The target is the tRNA threonylcarbamoyladenosine biosynthesis protein TsaE from Methylomarinovum.

Target sequence: MAATTGQRLSAFLPDPEATAAFGKRLARCLEAGVVVYLEGPLGAGKTTLVRALLSDRGYRGRVKSPTYTLVETYPGVVHLDLYRLADPEELEWLGVRDYLDGETIVLAEWAEKGRGVLPPPDLVVRLTPEGEGRRVTVTAAGPKGEPILRCLAQI

Starting minibinder sequence: QFYRRMERFLRRHGEEDADEIRYFYRRSREFRRLFDRFLDFYGRNDEELRERFALYGPVILRRFRRRQ

Modelled complex:
Amino acid sequence: MAATTGQRLSAFLPDPEATAAFGKRLARCLEAGVVVYLEGPLGAGKTTLVRALLSDRGYRGRVKSPTYTLVETYPGVVHLDLYRLADPEELEWLGVRDYLDGETIVLAEWAEKGRGVLPPPDLVVRLTPEGEGRRVTVTAAGPKGEPILRCLAQI
Amino acid sequence: QFYRRMERFLRRHGEEDADEIRYFYRRSREFRRLFDRFLDFYGRNDEELRERFALYGPVILRRFRRRQ
Repeated sequence: MAATTGQRLSAFLPDPEATAAFGKRLARCLEAGVVVYLEGPLGAGKTTLVRALLSDRGYRGRVKSPTYTLVETYPGVVHLDLYRLADPEELEWLGVRDYLDGETIVLAEWAEKGRGVLPPPDLVVRLTPEGEGRRVTVTAAGPKGEPILRCLAQI
Repeated sequence: QFYRRMERFLRRHGEEDADEIRYFYRRSREFRRLFDRFLDFYGRNDEELRERFALYGPVILRRFRRRQ
């Protein structure tokens, strides 16, 4: 059954270097103000992907996992990890609304924890183990995601 | 009366950052509203309030430091 609202791209990433290369491709295709949900189990390579994305955008400092801090900010990017959220209403404390400014890219891990309060995604990027590597699946979840997906398919 | 509630909380749970919390509470209407809402949300369960403040307190304070 074809989804009426989504388009998908899937690729195999044989090693962490391939994950980093994909992160850099994603950075080139992302537009200001888009909301990206990052999905996948612990250890699937999400931090590697984010580090590479930020590096391609010119960020040279330390990239911290937001598991304990919940929010990490970088020029033009905010990275959220909602794993420890007990209630979607707690998103109020994180100030997510401040980052929904049309300029900041939002990368949200464990976004289902914020269901009903966190804005819906423009793009969903899922990393899952596959053999000795990873499978990345990118889904356009709204109109802003479709040109990003097309960009990723071309490069 | 709003200050009284905040001060009671600080005596029980938030002494490490107490001066900074007082600073923002006194000077920022937005901080007051957010902090009071935070206390209201967890206020029936002191153990939960302590745990959630340990998690979110640093995040809340960092938000307001950036506005300096």

Every structure and binding effect here comes from computation, and none has been measured.

We begin with L34->R, R63->N and R66->W in the binder. L34 rests against the target's E92 and W93, and R66 hydrogen-bonds to its Y99. R63 bonds to the backbone of target E92 and W93, lies along L94 and G95, and forms a salt bridge with D98. This mutant ranks far lower than the starting design, our incumbent. It finds no reliable placement on the target, so we have no new contacts to read. Losing polar links from both arginines may contribute, though the mutations cannot be judged separately.

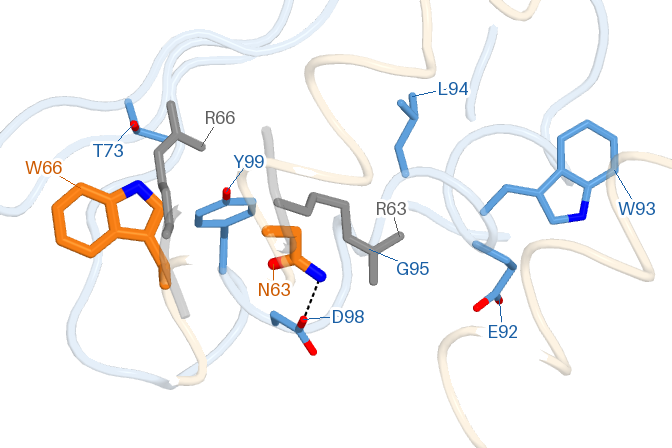
R63->N and R66->W near target W93, D98 and Y99, with old side chains in gray, new ones in orange and target residues in blue. Dashes in these pictures mark polar contacts in a single prediction; the description keeps to bonds found in a majority of the models.

Now take L34->V, R37->F and Y42->H, all on the binder's third helix. Each old residue touches target W93, while R37 also pairs with E92 and Y42 hydrogen-bonds to E90 and W93. The combination is computed to be strongly unfavorable. The model cannot settle on a bound arrangement, perhaps because so much of the surface around that tryptophan changes at once.

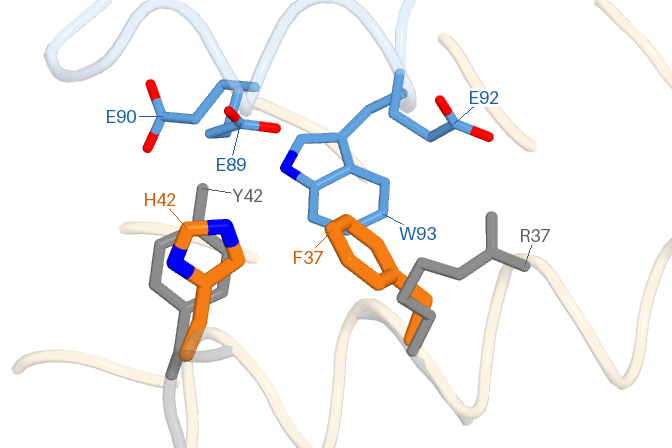
Y42->H and R37->F, laid onto the incumbent's pose, beside target E90, E92 and W93.

The next mutant pairs R37->Q with R44->G. Binder R37 makes that salt bridge to target E92 and leans on W93, whereas R44 sits in a loop without lasting target contact. In silico, the pair underperforms badly, and its position on the target is uncertain. It removes positive charge from a binder facing an acidic patch, and glycine may loosen the loop, but either mutation could be responsible.

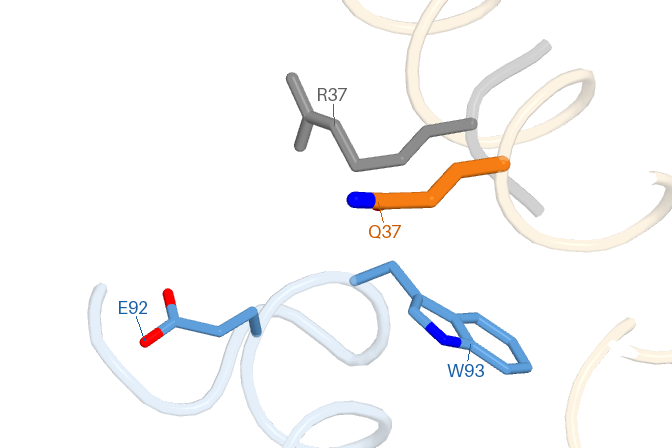
R37->Q beside target E92 and W93.

On the fourth helix, we try I60->Y and R63->Q. Binder I60 lies against target W93, and R63 spans the stretch from E92 to D98. We get what is expected to be a much weaker binder, with no trustworthy docked structure. Tyrosine may be too bulky for the space isoleucine fills, and glutamine cannot form a salt bridge.

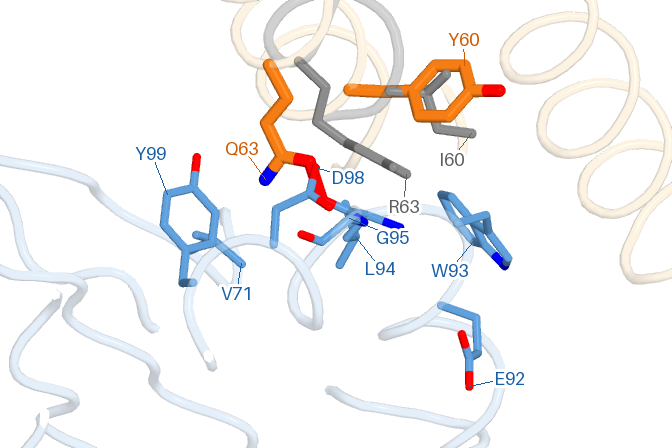
R63->Q and I60->Y near target W93, L94 and D98.

What about F41->L, R52->K and R63->A? Binder F41 covers target D87, E89 and W93, R52 bonds to the backbone of R84 and pairs with E90, and R63 reaches D98. Together these rank far below the incumbent. The binding mode is unresolved. Lysine keeps the charge at 52 but offers fewer hydrogen-bonding options, and the other mutations shrink their side chains, so several small losses may add up.

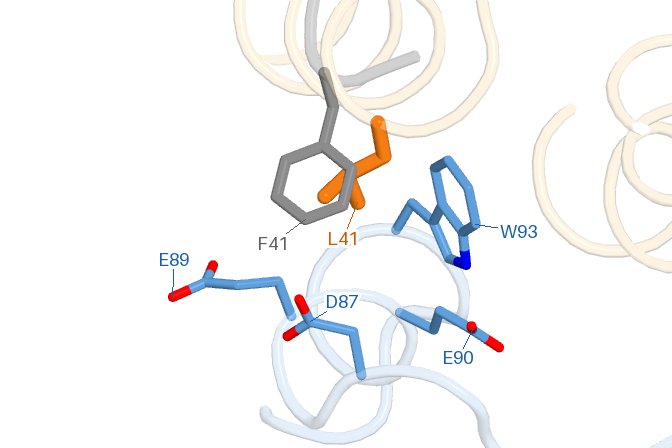
F41->L beside target D87, E89, E90 and W93.

Another mutant combines F38->R, R52->M and R63->Y. The binder's F38 sits against target W93, while R52 and R63 pair with E90 and D98, respectively. The computed effect is highly unfavorable, and no dependable complex emerges. Plausibly the chemistry is mismatched, with a charge replacing a hydrophobic contact and neutral groups replacing the partners of acids.

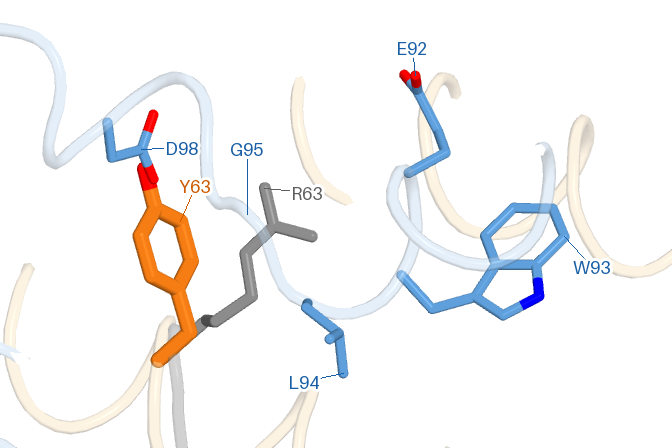
R63->Y, laid onto the incumbent's pose, near target W93, L94 and D98.

Next come L34->M and Y56->L. Binder L34 touches target E92 and W93, and Y56 nestles among L70, L85, E90, W93 and L94, hydrogen-bonding to E90. This mutant outperforms the starting design in silico and becomes the incumbent. M34 touches only W93, L56 keeps E90, W93 and L94, and binder V59 gains contact with target V71. Elsewhere, the binder loses the links from R37 to E92, Y42 to W93 and R62 to the T69 backbone. The shorter list of contacts does not explain the gain, although a compact leucine may let the helix sit more comfortably.

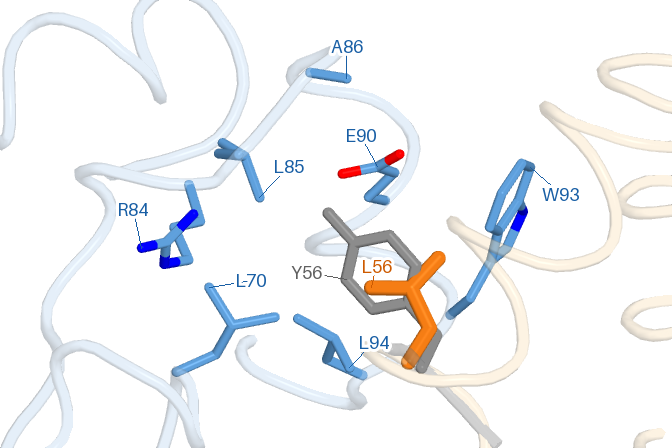
Y56->L among target L70, L85, E90, W93 and L94.

From there we make S28->D and F41->K. Binder S28 is a loop residue with no persistent target contact, and F41 now lies against target E89 and W93. The result ranks higher, so both mutations are carried forward. K41 forms salt bridges with D87 and E89 and still touches W93, while D28 makes no regular contact. Lysine probably suits this spot because its hydrocarbon stem can lie by the ring while its charged tip meets the acids, though D28 may contribute indirectly.

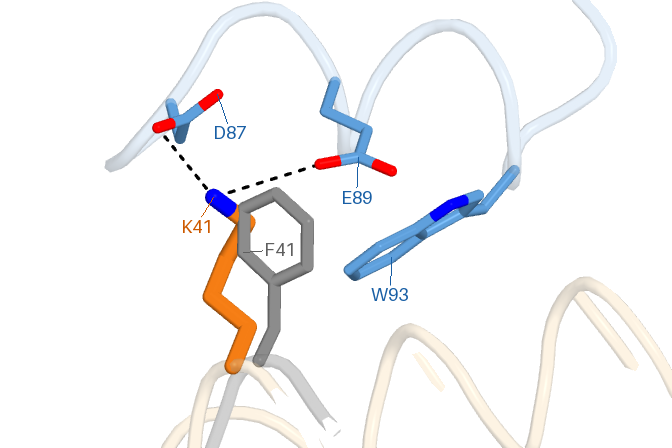
F41->K beside target D87, E89 and W93.

Consider F2->D, R50->L and L56->Y. Binder F2 and R50 do not engage the target steadily, and L56 touches its E90, W93 and L94. This mutant is expected to be a far weaker binder than the incumbent. Yet Y56 regains its old contacts, adds a bond to the target's A86 backbone, and the links lost earlier from binder R37, Y42 and R62 return. Meanwhile, R37 lets go of target E89, K41 of W93, and R52 of the R84 backbone. Tyrosine may push the interface into a less favorable arrangement, or the other mutations may disturb the binder's fold. Evidently, extra hydrogen bonds do not guarantee a better prediction.

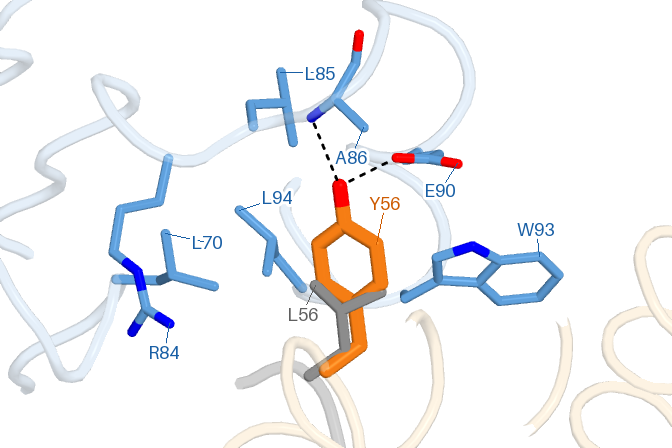
L56->Y among target L70, A86, E90, W93 and L94.

We turn to Q1->D, R37->Q and G57->F. Of these binder residues, only R37 has regular partners, pairing with target E89 and resting on W93. The set is computed to be favorable and gives us a new incumbent. Q37 both touches W93 and hydrogen-bonds to it, while D1 and F57 have no steady target partners. Binder R52 gains contact with target A86, and I60 with L94. Replacing a glycine may steady the fourth helix, but no single mutation can take the credit. R37->Q also appeared in an earlier mutant that ranked far lower, so its companions or the background evidently matter.

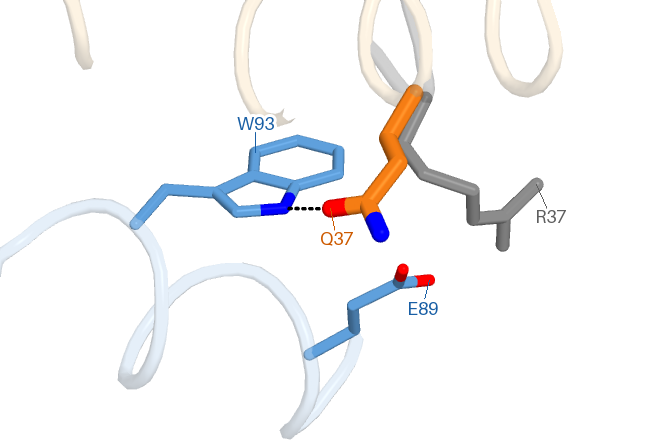
R37->Q beside target E89 and W93.

Now we apply L56->I and I60->N. Both binder residues contact target W93 and L94, and L56 also meets E90. The ranking falls far below the incumbent's, and the mutant has no convincing position on the target. Asparagine puts a polar group against a hydrophobic patch, and isoleucine branches closer to the backbone than leucine, so either could spoil the fit.

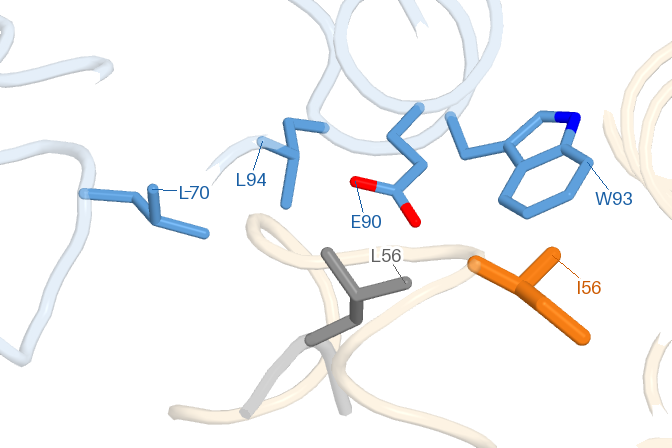
L56->I, laid onto the incumbent's pose, near target L70, E90, W93 and L94.

Farther along that helix, we try R62->Y and R63->T. Binder R62 only grazes target V71, while R63 bonds to the W93 backbone, touches G95 and pairs with D98. The mutant ranks about level with the incumbent, which stays. Y62 brushes target T73 and Y99, T63 touches L94 and bonds to its backbone, and binder R67 picks up the salt bridge to D98. That handover may explain the tolerance. It also cautions us against blaming position 63 alone for the earlier drops.

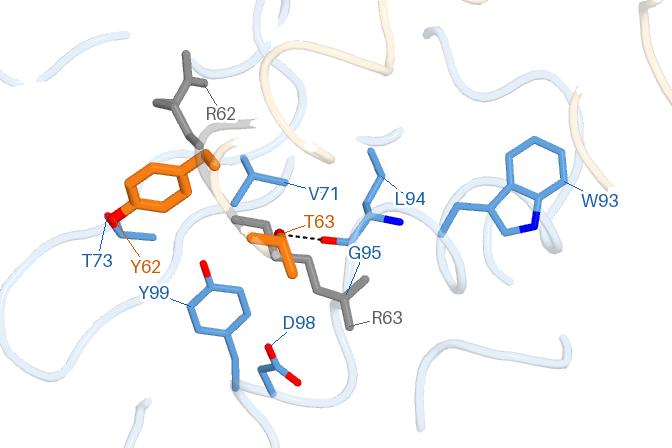
R63->T and R62->Y near target V71, W93, L94, D98 and Y99.

The following mutant carries Y42->V and L55->M. Binder Y42 hydrogen-bonds to target E90 and lies against W93, and L55 contacts L70 and R84. It underperforms by a wide margin in silico. V42 no longer holds on to the target, whereas M55 keeps leucine's partners and adds Y68. The likelier cause is therefore the loss of tyrosine's reach, ring and hydroxyl.

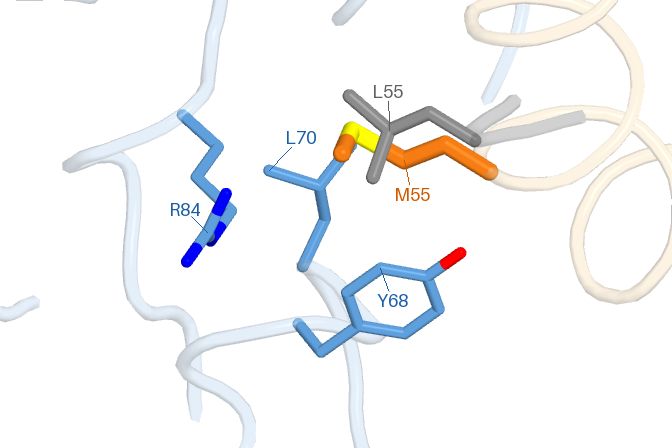
L55->M beside target Y68, L70 and R84.

Then we have M34->F with R52->K. Binder M34 touches target W93, and R52 bonds to the R84 backbone, rests on A86 and pairs with E90. A much weaker binder is expected from this pair. F34 contacts E92 and W93, but K52 retains only the salt bridge. Charge alone may be insufficient at 52, where arginine's broad tip can serve an acid and a backbone together. The bulk of F34 could also carry a cost.

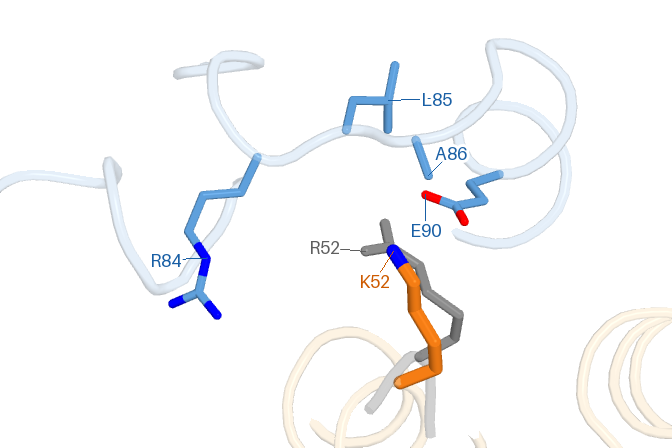
R52->K beside target R84, A86 and E90.

Suppose instead we make F38->G and R52->H. Binder F38 lies on target W93, and R52 connects R84, A86 and E90. These mutations are computed to be very unfavorable. G38 scarcely reaches W93, and H52 keeps only A86. The losses spread, as binder Q37 stops lying against target W93, L55 leaves L70 and I60 leaves L94. Removing both a ring and a polar anchor seems to loosen the wider interface, and glycine may also weaken the helix.

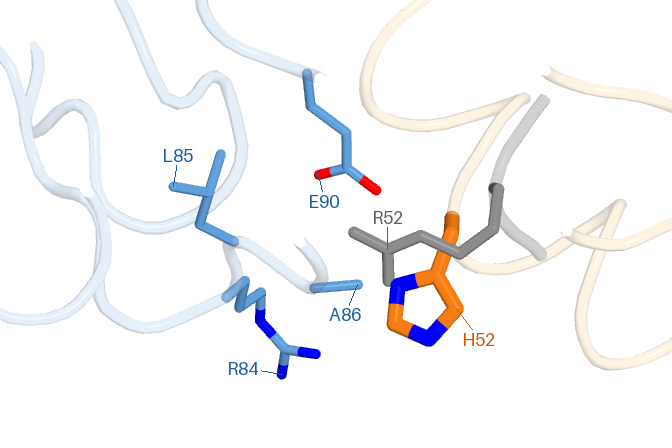
R52->H beside target R84, A86 and E90.

We also try F38->T and L56->M, where binder F38 contacts target W93 and L56 contacts E90, W93 and L94. This mutant ranks much lower. M56 preserves leucine's partners, but T38 makes only glancing contact with the tryptophan. That points toward a need for a large hydrophobic side chain at 38, though methionine's effect is not isolated.

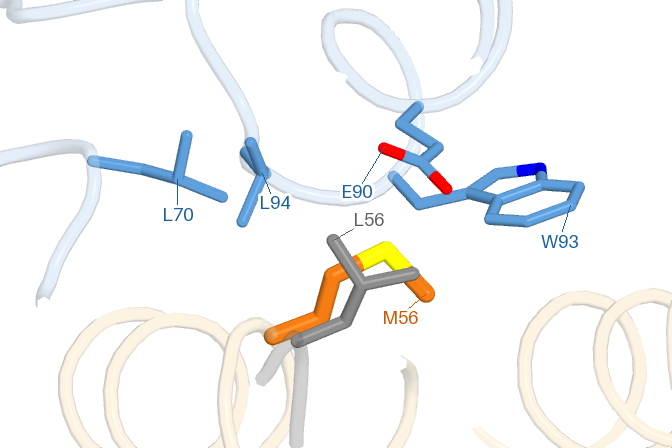
L56->M among target L70, E90, W93 and L94.

Now consider L55->F and I60->L. Binder L55 sits against target L70 and R84, and I60 against W93 and L94. The mutant underperforms in silico, and the incumbent stays. Both replacements keep the same partners, and binder R63 even gains contact with L94. The contacts offer no explanation, so side-chain shape may matter here.

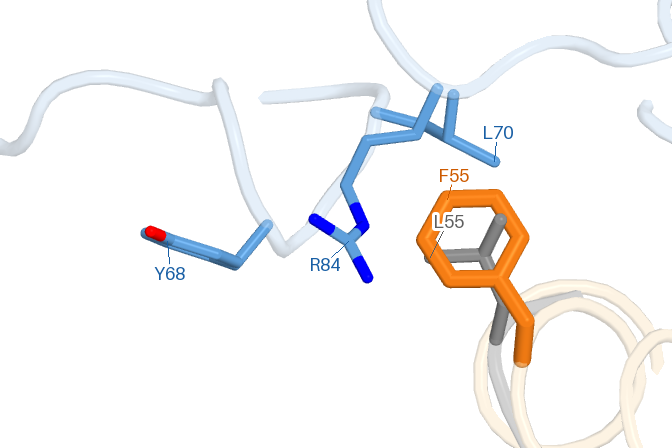
L55->F beside target Y68, L70 and R84.

The best design overall carries Q1->D, S28->D, L34->M, R37->Q, F41->K, Y56->L and G57->F. It ranks far higher than the start, and its interface is predicted with confidence.

Final sequence: DFYRRMERFLRRHGEEDADEIRYFYRRDREFRRMFDQFLDKYGRNDEELRERFALLFPVILRRFRRRQ

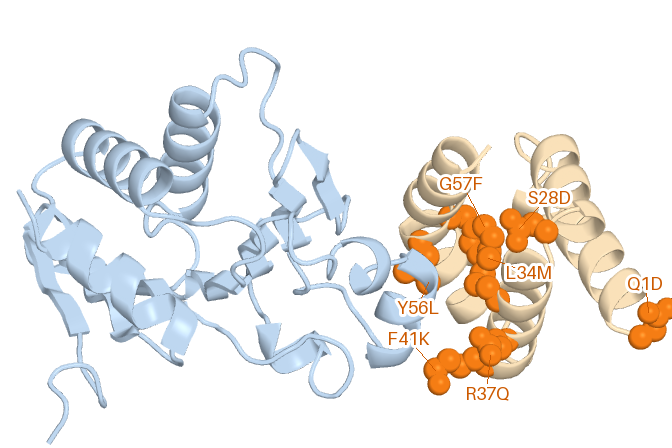
The final complex, with the target in pale blue, the binder in pale orange and side chains that differ from the start as orange spheres.

So what does this target want? The predictions favor surrounding its W93 with binder M34, Q37, F38, Y42, L56 and I60, a largely hydrophobic cradle with aromatic rings at 38 and 42. Aliphatic side chains at binder positions 55, 56, 59 and 60 cover target L70, V71 and L94. Around that core, they favor partners for the target's acids: K41 for D87 and E89, Y42 and R52 for E90, and an arginine at 63 or 67 for D98. Binder R52 also holds the target's R84 backbone, and R66 bonds to its Y99.

Since the mutations came in groups, the warnings are inferences. The predictions argue against shrinking binder F38 or Y42, replacing R52 even with lysine, putting a polar residue at 60, or returning to tyrosine at 56. Even among hydrophobic residues, keeping the same contacts does not ensure the same predicted binding.